Student: The target is an ATP-binding protein from Streptomyces, possibly a single domain of it. Its sequence is: MATHTAPEIQEMGCHDARAEVRAVVEAACRLRSGQARRFREDALLVAGELTSNAILHGGGLTRFNARIEDGSLLVQVSDRSMTAPHLVRHDPGLPGGFGWMITQRLASHVSVDIQPDGKTVTAVLALP

The starting design is a 64-residue minibinder: MKPKEEMNKVEKELLAQLLHSKDKLEFFRKYKSEVPYGSIQWRQAVAYINLAKSKIAGFEALLA

Predicted complex (target, then binder):
């Protein structure tokens, strides 16, 4: 019997996540107003921080999702670490602190769901 | 630079990281302007601005 396993590949990276968020925001907002443009910039920055943290500190990006729900953008990022992000406002040398501060400033709500095989971080950004 | 649909996966990731570093530069420049001069927040912002600039230069070199 032959075992047919696809090569290990990075399934999703920052490029894919950035493209998905951009598409979702552009469909939901008229992006030529200054406030809509600022929202797009904030959404891309949050998505980049969450995916970068997953890749650098979370053992790999396992899932990404962006969608509009009830007047807000939801960005969900899953990784392999069961360790909750630290809510730390200090020392830029600590892993994860830098990206968490950006996310906390820009998102209206952030939540963490710990699972047996990792965690999912959800950031909620209110549409302008 | 090539059109995006012609870029390979590695080049697409480098571009995404370049753009993200530029987004962070702008974010911390704004943050620095909003916090007191010389404060710990101000000094942190300066450090992150310098890091972002270094990353931008590196990614631009790799994409050239």
């Amino acid at each position: 019997m032959a075992t047919h396993t696809a090569p290990e590949i990075q399934e999703m990276g920052c490029h894919d996540a950035r493209a998905e968020v951009r598409a979702v925001v552009e469909a939901a907002c008229r992006l030529r107003s200054g406030q809509a443009r600022r929202f797009r910039e904030d959404a891309l920055l949050v998505a980049g921080e969450l995916t970068s943290n997953a890749i650098l500190h979370g053992g790999g990006l396992t899932r990404f999702n962006a969608r509009i729900e009830d007047g807000s953008l939801l960005v969900q990022v899953s990784d392999r670490s069961m360790t909750a992000p630290h809510l730390v406002r200090h020392d830029p040398g600590l892993p994860g602190g830098f990206g968490w501060m950006i996310t906390q400033r820009l998102a209206s709500h952030v939540s963490v769901d710990i699972q047996p095989d990792g965690k999912t971080v959800t950031a909620v950004l209110a549409l302008p | 630079m090539k059109p995006k649909e012609e870029m390979n996966k590695v080049e697409k990731e480098l571009l995404a990281q370049l753009l993200h570093s530029k987004d962070k530069l702008e974010f911390f420049r704004k943050y620095k302007s909003e916090v007191p001069y010389g404060s710990i927040q101000w000094r942190q912002a300066v450090a992150y601005i310098n890091l972002a600039k270094s990353k931008i230069a590196g990614f631009e070199a790799l994409l050239a």

What is the site like?

Tutor: It is mostly helical. The target offers hydrophobic side chains such as L45, F98, M101 and I102, along with polar and charged ones such as H15, R18, E49 and R105. The binder meets it mainly through its first helix. Every structure and outcome here comes from a prediction, with nothing measured in a lab. Each step makes one or more replacements in the template, meaning the best design so far, and is compared with it.

Student: Is E34I expected to enhance or reduce affinity?

Tutor: It is expected to reduce it. E34, on the binder's first helix, forms a salt bridge with the target's R105. The isoleucine variant cannot be placed reliably on the target, so its contacts offer no explanation.

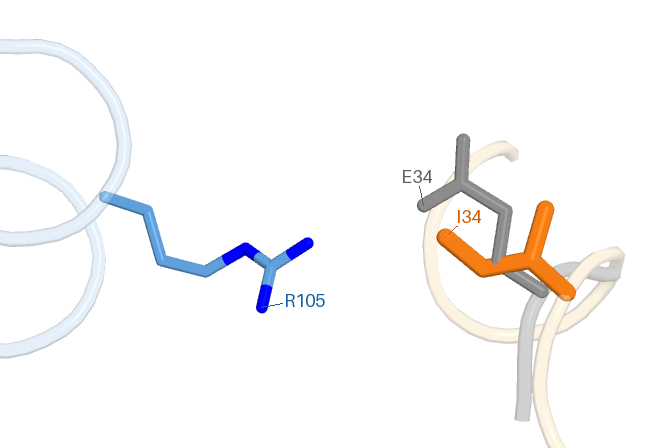
E34I is laid onto the earlier design's pose near target R105, with the old side chain gray, the new one orange and target residues blue. Throughout, dashed lines are the polar contacts of just the one model drawn; only those that persist from model to model count as bonds in the text.

Student: What do K24R and Y48Q together do to the interaction?

Tutor: They are predicted to tighten it greatly, and this variant becomes the template. On the first helix, R24 keeps lysine's salt bridge to target E49 and rests against that residue, leaving target F98 and I102. On the second, Q48 touches F98 as tyrosine does. Binder D23 also gains contact with target L45. Arginine's broad charged group may suit E49 better, but neither replacement can be credited alone.

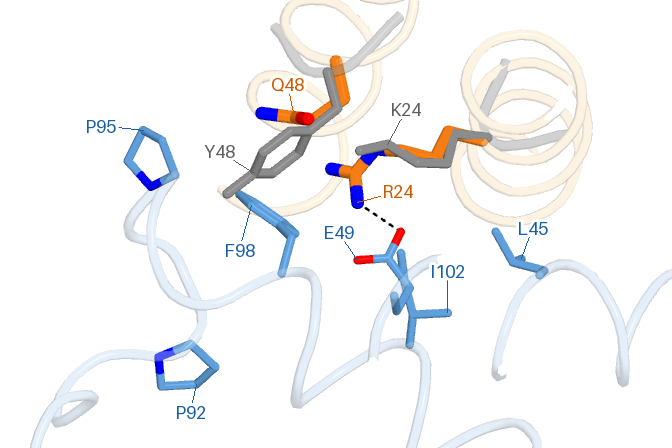
K24R and Y48Q are shown with target L45, E49, F98 and I102.

Student: Do L19I and F27Y raise, lower or preserve binding?

Tutor: They lower predicted binding. Both lie on the first helix, where I19 keeps leucine's contact with target R18. Binder F27 nestles among target L45, M101, I102, R105 and L106. Tyrosine hydrogen-bonds to R105 but loses M101 and L106, and binder D23 leaves L45. A hydroxyl may fit this greasy patch poorly, though L19I could share the blame.

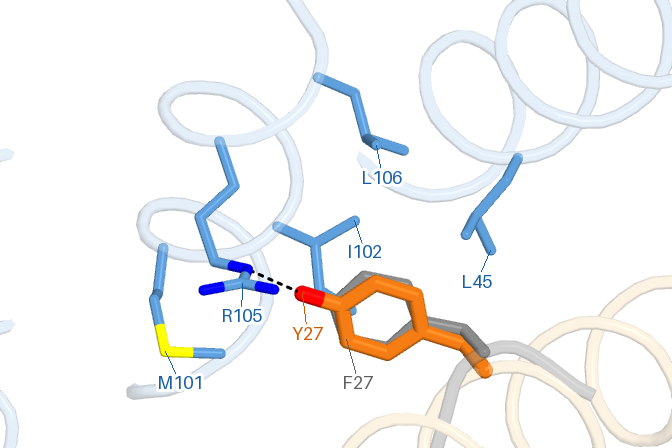
F27Y is shown with target L45, M101, I102, R105 and L106.

Student: Does H20F with Q44K improve binding?

Tutor: No, modelled binding gets worse. The first helix's H20 lies against target L45, G48 and E49 and hydrogen-bonds to E49. Phenylalanine keeps the packing and adds target S52, but cannot make that bond, and binder R24 loses its packing against E49. On the second helix, K44 touches target F98 just as glutamine does. The missing hydrogen bond is a plausible cause, though not an isolated one.

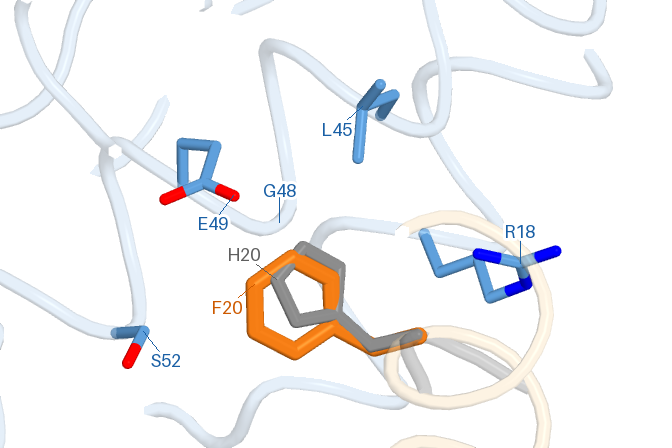
H20F is shown with target L45, G48, E49 and S52.

Student: Should we expect E34Y to enhance or reduce affinity?

Tutor: Neither is expected, so the template stays. Tyrosine gives up the salt bridge to target R105 and finds no lasting contact. That bridge therefore looks dispensable, and its loss alone cannot explain the isoleucine result.

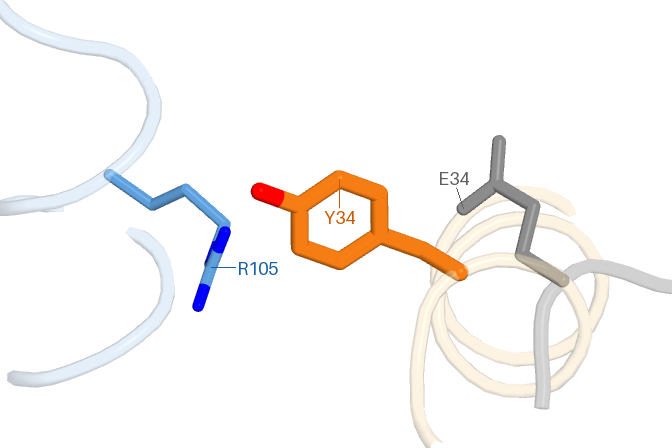
E34Y is shown with target R105.

Student: Say what K12E does to the interaction.

Tutor: Nothing notable; the predicted interaction holds. Either side chain on the first helix leans on target H15. Glutamate also comes near the like-charged D16 of the target, at no apparent net cost. The template keeps K12.

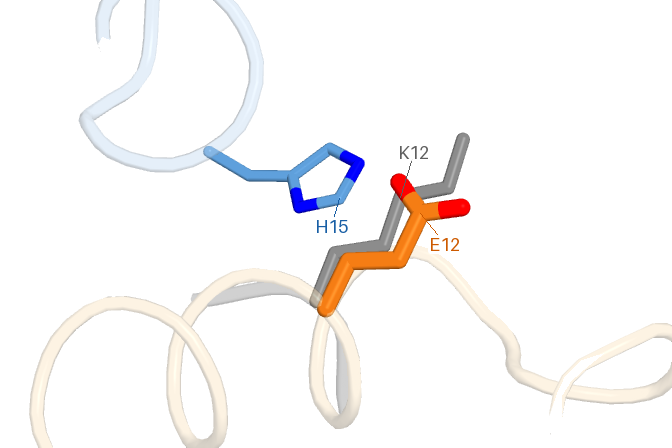
K12E is shown with target H15.

Student: Does K4E raise, lower or preserve binding?

Tutor: It raises predicted binding and joins the template. K4, in a loop near the binder's start, has no stable partner on the target. Glutamate touches target H15 and hydrogen-bonds to it, probably adding an anchor at this end of the interface.

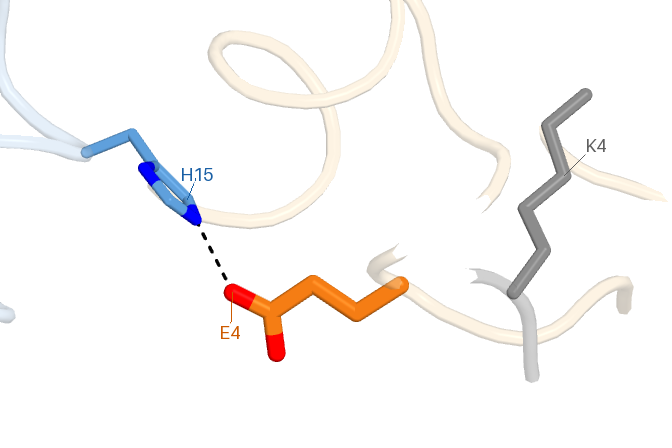
K4E is shown with target H15, the old binder laid onto the new pose.

Student: Does E4L with E13L improve binding?

Tutor: No, it is predicted to make binding far worse. L4 still touches target H15 but cannot hydrogen-bond to it. The first helix's E13 sits against target G13 and C14 and hydrogen-bonds to the backbone of C14 and H15, and leucine keeps none of this. Binder H20 also loses target L45. Removing both polar anchors probably explains the drop, though their shares are unknown.

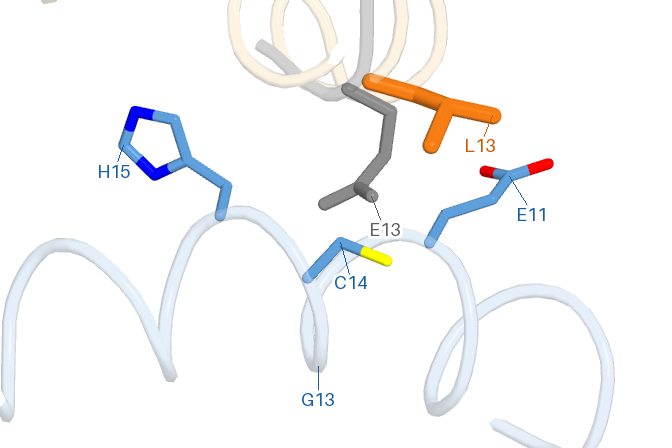
E13L is shown with target E11, G13, C14 and H15.

Student: Is H20N expected to be affinity-enhancing or affinity-reducing?

Tutor: Expected to be reducing. Asparagine retains the hydrogen bond to target E49 and the contact with G48, but no longer packs against L45 or E49. Binder R24 picks up target I102, evidently too little to compensate. A hydrogen bond alone seems insufficient here without histidine's bulk.

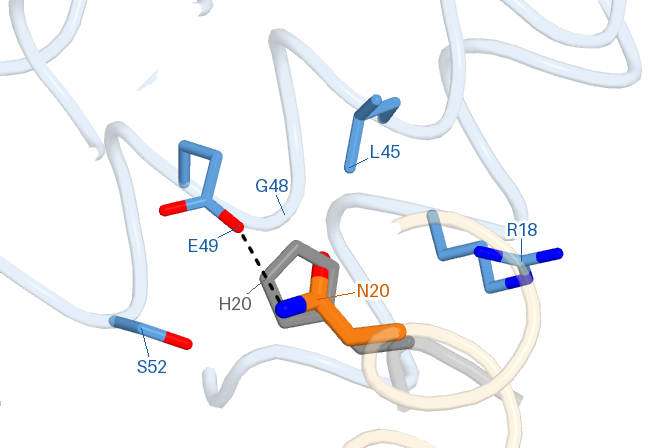
H20N is shown with target L45, G48, E49 and S52.

Student: What does E26R do to the interaction?

Tutor: It tightens the modelled interaction and is carried forward. E26, on the first helix, makes no persistent target contact. Arginine lies against target E41 and forms a salt bridge with it, so a long, positive side chain appears to recruit an unused acidic partner.

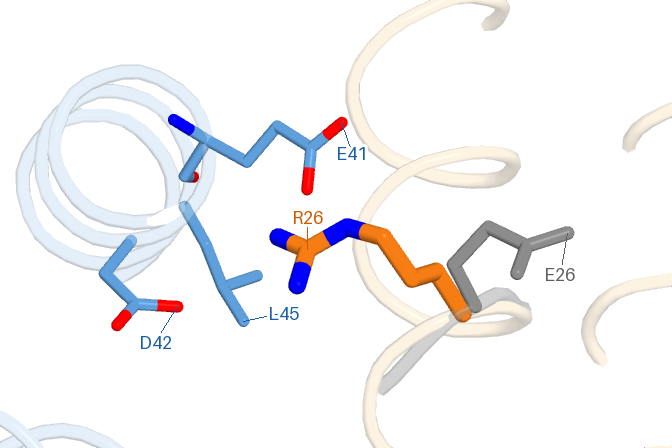
E26R is shown with target E41, D42 and L45.

Student: Indicate whether R24L with F27Y raises, lowers or preserves binding.

Tutor: It lowers predicted binding sharply. L24 trades the salt bridge with target E49 for contact with target L45. Y27 again hydrogen-bonds to target R105 and loses target M101, as do binder F28 and Y31. Both the broken charge pair and the disturbed aromatic packing may contribute.

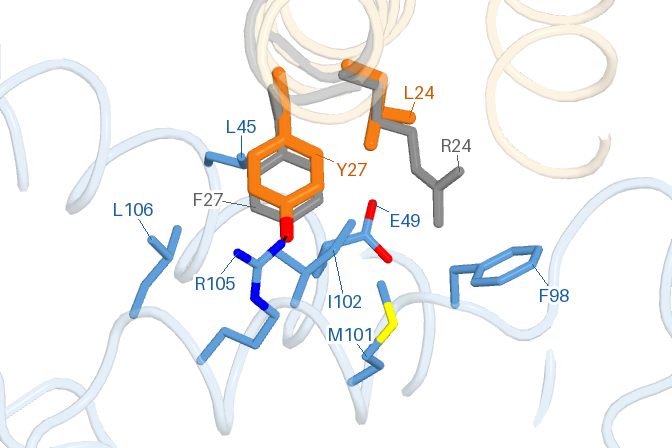
R24L and F27Y are shown with target L45, E49, M101 and R105.

Student: Does R24V with Q44F improve binding?

Tutor: No, computed binding is worse. V24 touches target I102 but cannot pair with E49. Binder Q44 contacts target P92 and F98, whereas phenylalanine contacts F98 and M101, and binder F28 and Q48 both lose F98. The missing salt bridge may matter again, or the new ring may displace its neighbours.

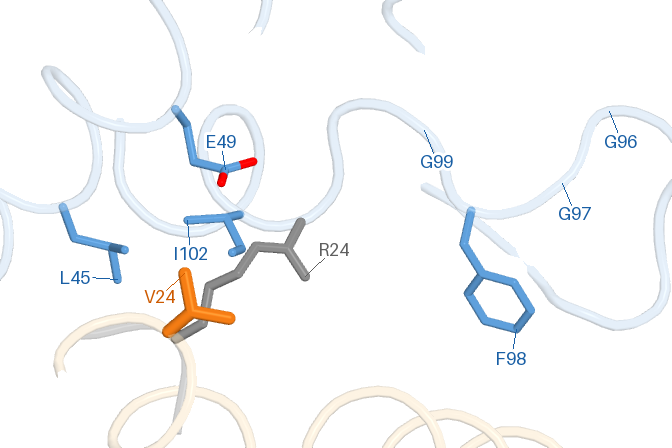
R24V is shown with target L45, E49, F98 and I102.

Student: Is K55Y expected to enhance or reduce affinity?

Tutor: It is expected to do neither. At this position on the second helix, neither lysine nor tyrosine consistently reaches the target, which probably explains the indifference. K55 stays.

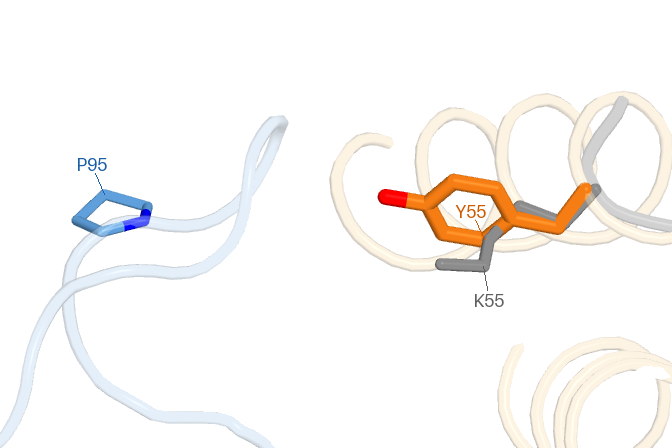
K55Y is shown with target P95.

Student: Say what L51M does to the interaction.

Tutor: The interaction holds about level in the prediction. L51, on the second helix, touches target P95, and the more flexible methionine also reaches G93 and L94 in the same loop. That wider contact brings no evident benefit, so L51 stays.

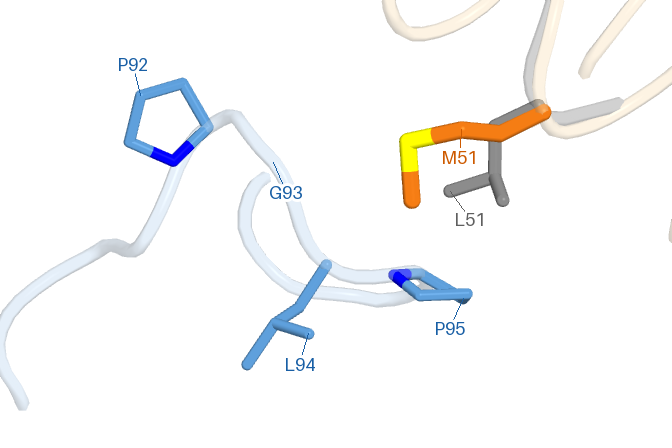
L51M is shown with target P92, G93, L94 and P95.

Student: Does R29Q raise, lower or preserve binding?

Tutor: It is predicted to preserve it. Although this position belongs to the first helix, neither side chain engages the target steadily, so removing the charge breaks no pairing across the interface. The template keeps R29.

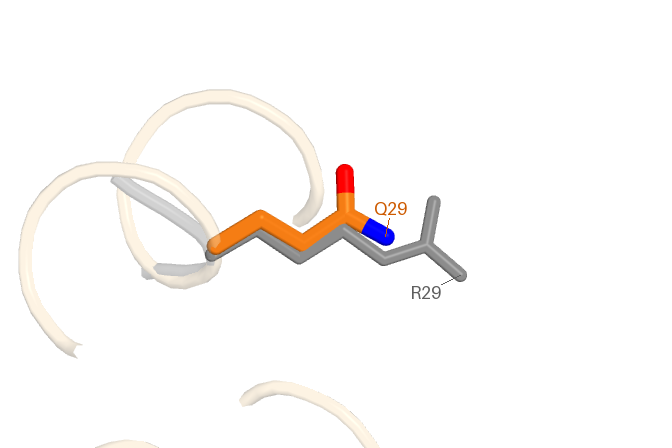
R29Q is shown with no target residue near enough to draw.

Student: Does Q48M improve binding?

Tutor: No, it is roughly neutral in the model. On the second helix, methionine keeps glutamine's contact with target F98 and adds P95. Extra hydrophobic contact with this loop again seems to earn little, and Q48 stays.

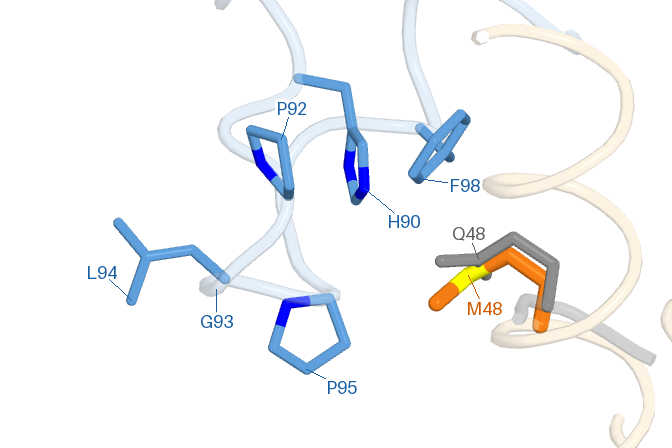
Q48M is shown with target residues including P95 and F98.

Student: Are K12Y and Y31E together expected to enhance or reduce affinity?

Tutor: They are expected to reduce it greatly. Y12 keeps lysine's contact with target H15. Farther along the first helix, Y31 rests on target M101 and R105. Glutamate exchanges that packing for a salt bridge to R105, while binder E34 loses its own. The bridge thus merely moves while the ring's packing disappears, a likely cause, although K12Y cannot be excluded.

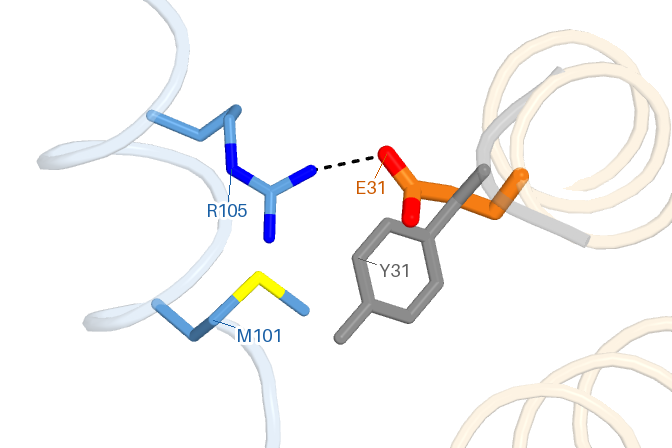
Y31E is shown with target M101 and R105.

Student: What does H20R do to the interaction?

Tutor: Nothing notable is predicted, and H20 stays. Arginine gives up target L45 and G48, but lies against target E49 and S52 and forms a salt bridge with E49. Binder Q17 gains a hydrogen bond to S52, and binder R24 touches target I102. These gains plausibly offset the lost packing.

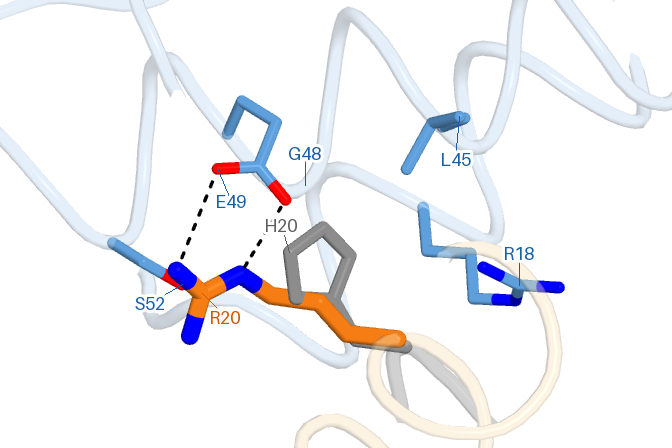
H20R is shown with target L45, G48, E49 and S52.

Student: Which design ranks best overall?

Tutor: The one carrying K4E, K24R, E26R and Y48Q. It is predicted to bind far better than the start, with a confidently modelled interface. Its sequence is: MKPEEEMNKVEKELLAQLLHSKDRLRFFRKYKSEVPYGSIQWRQAVAQINLAKSKIAGFEALLA

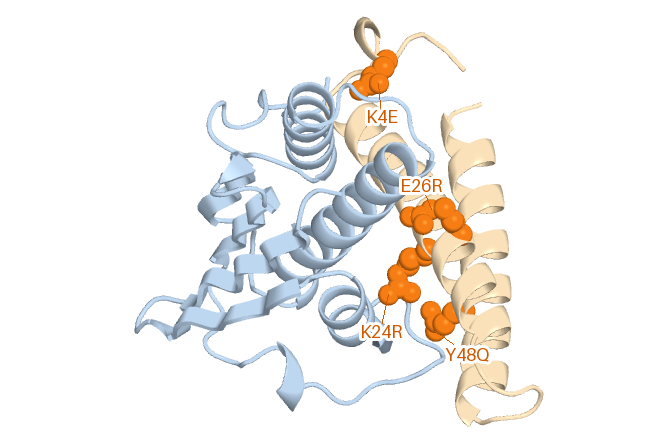
The whole final complex has the target in pale blue and the binder in pale orange, with side chains that differ from the start as orange spheres.

Student: What does this target want from a binder?

Tutor: The predictions favor a helix with an aromatic cluster and well-matched polar groups. Binder F27, F28 and Y31 cover the target's patch of L45, F98, M101, I102, R105 and L106. Glutamates at binder positions 4 and 13 supply hydrogen bonds around target C14 and H15. Binder D23 pairs with target R18, while arginines at 24 and 26 pair with target E49 and E41. Binder position 20 seems to need both bulk and a polar link to E49, which histidine or arginine provides.

They disfavor asparagine at binder position 20 and isoleucine at 34. On the evidence of paired replacements only, they also argue against hydrophobic residues at 4, 13, 20 and 24, tyrosine at 27 and glutamate at 31. Little is expected from adding contact with the target's loop around P95, or from replacements that still leave a side chain out of the target's reach.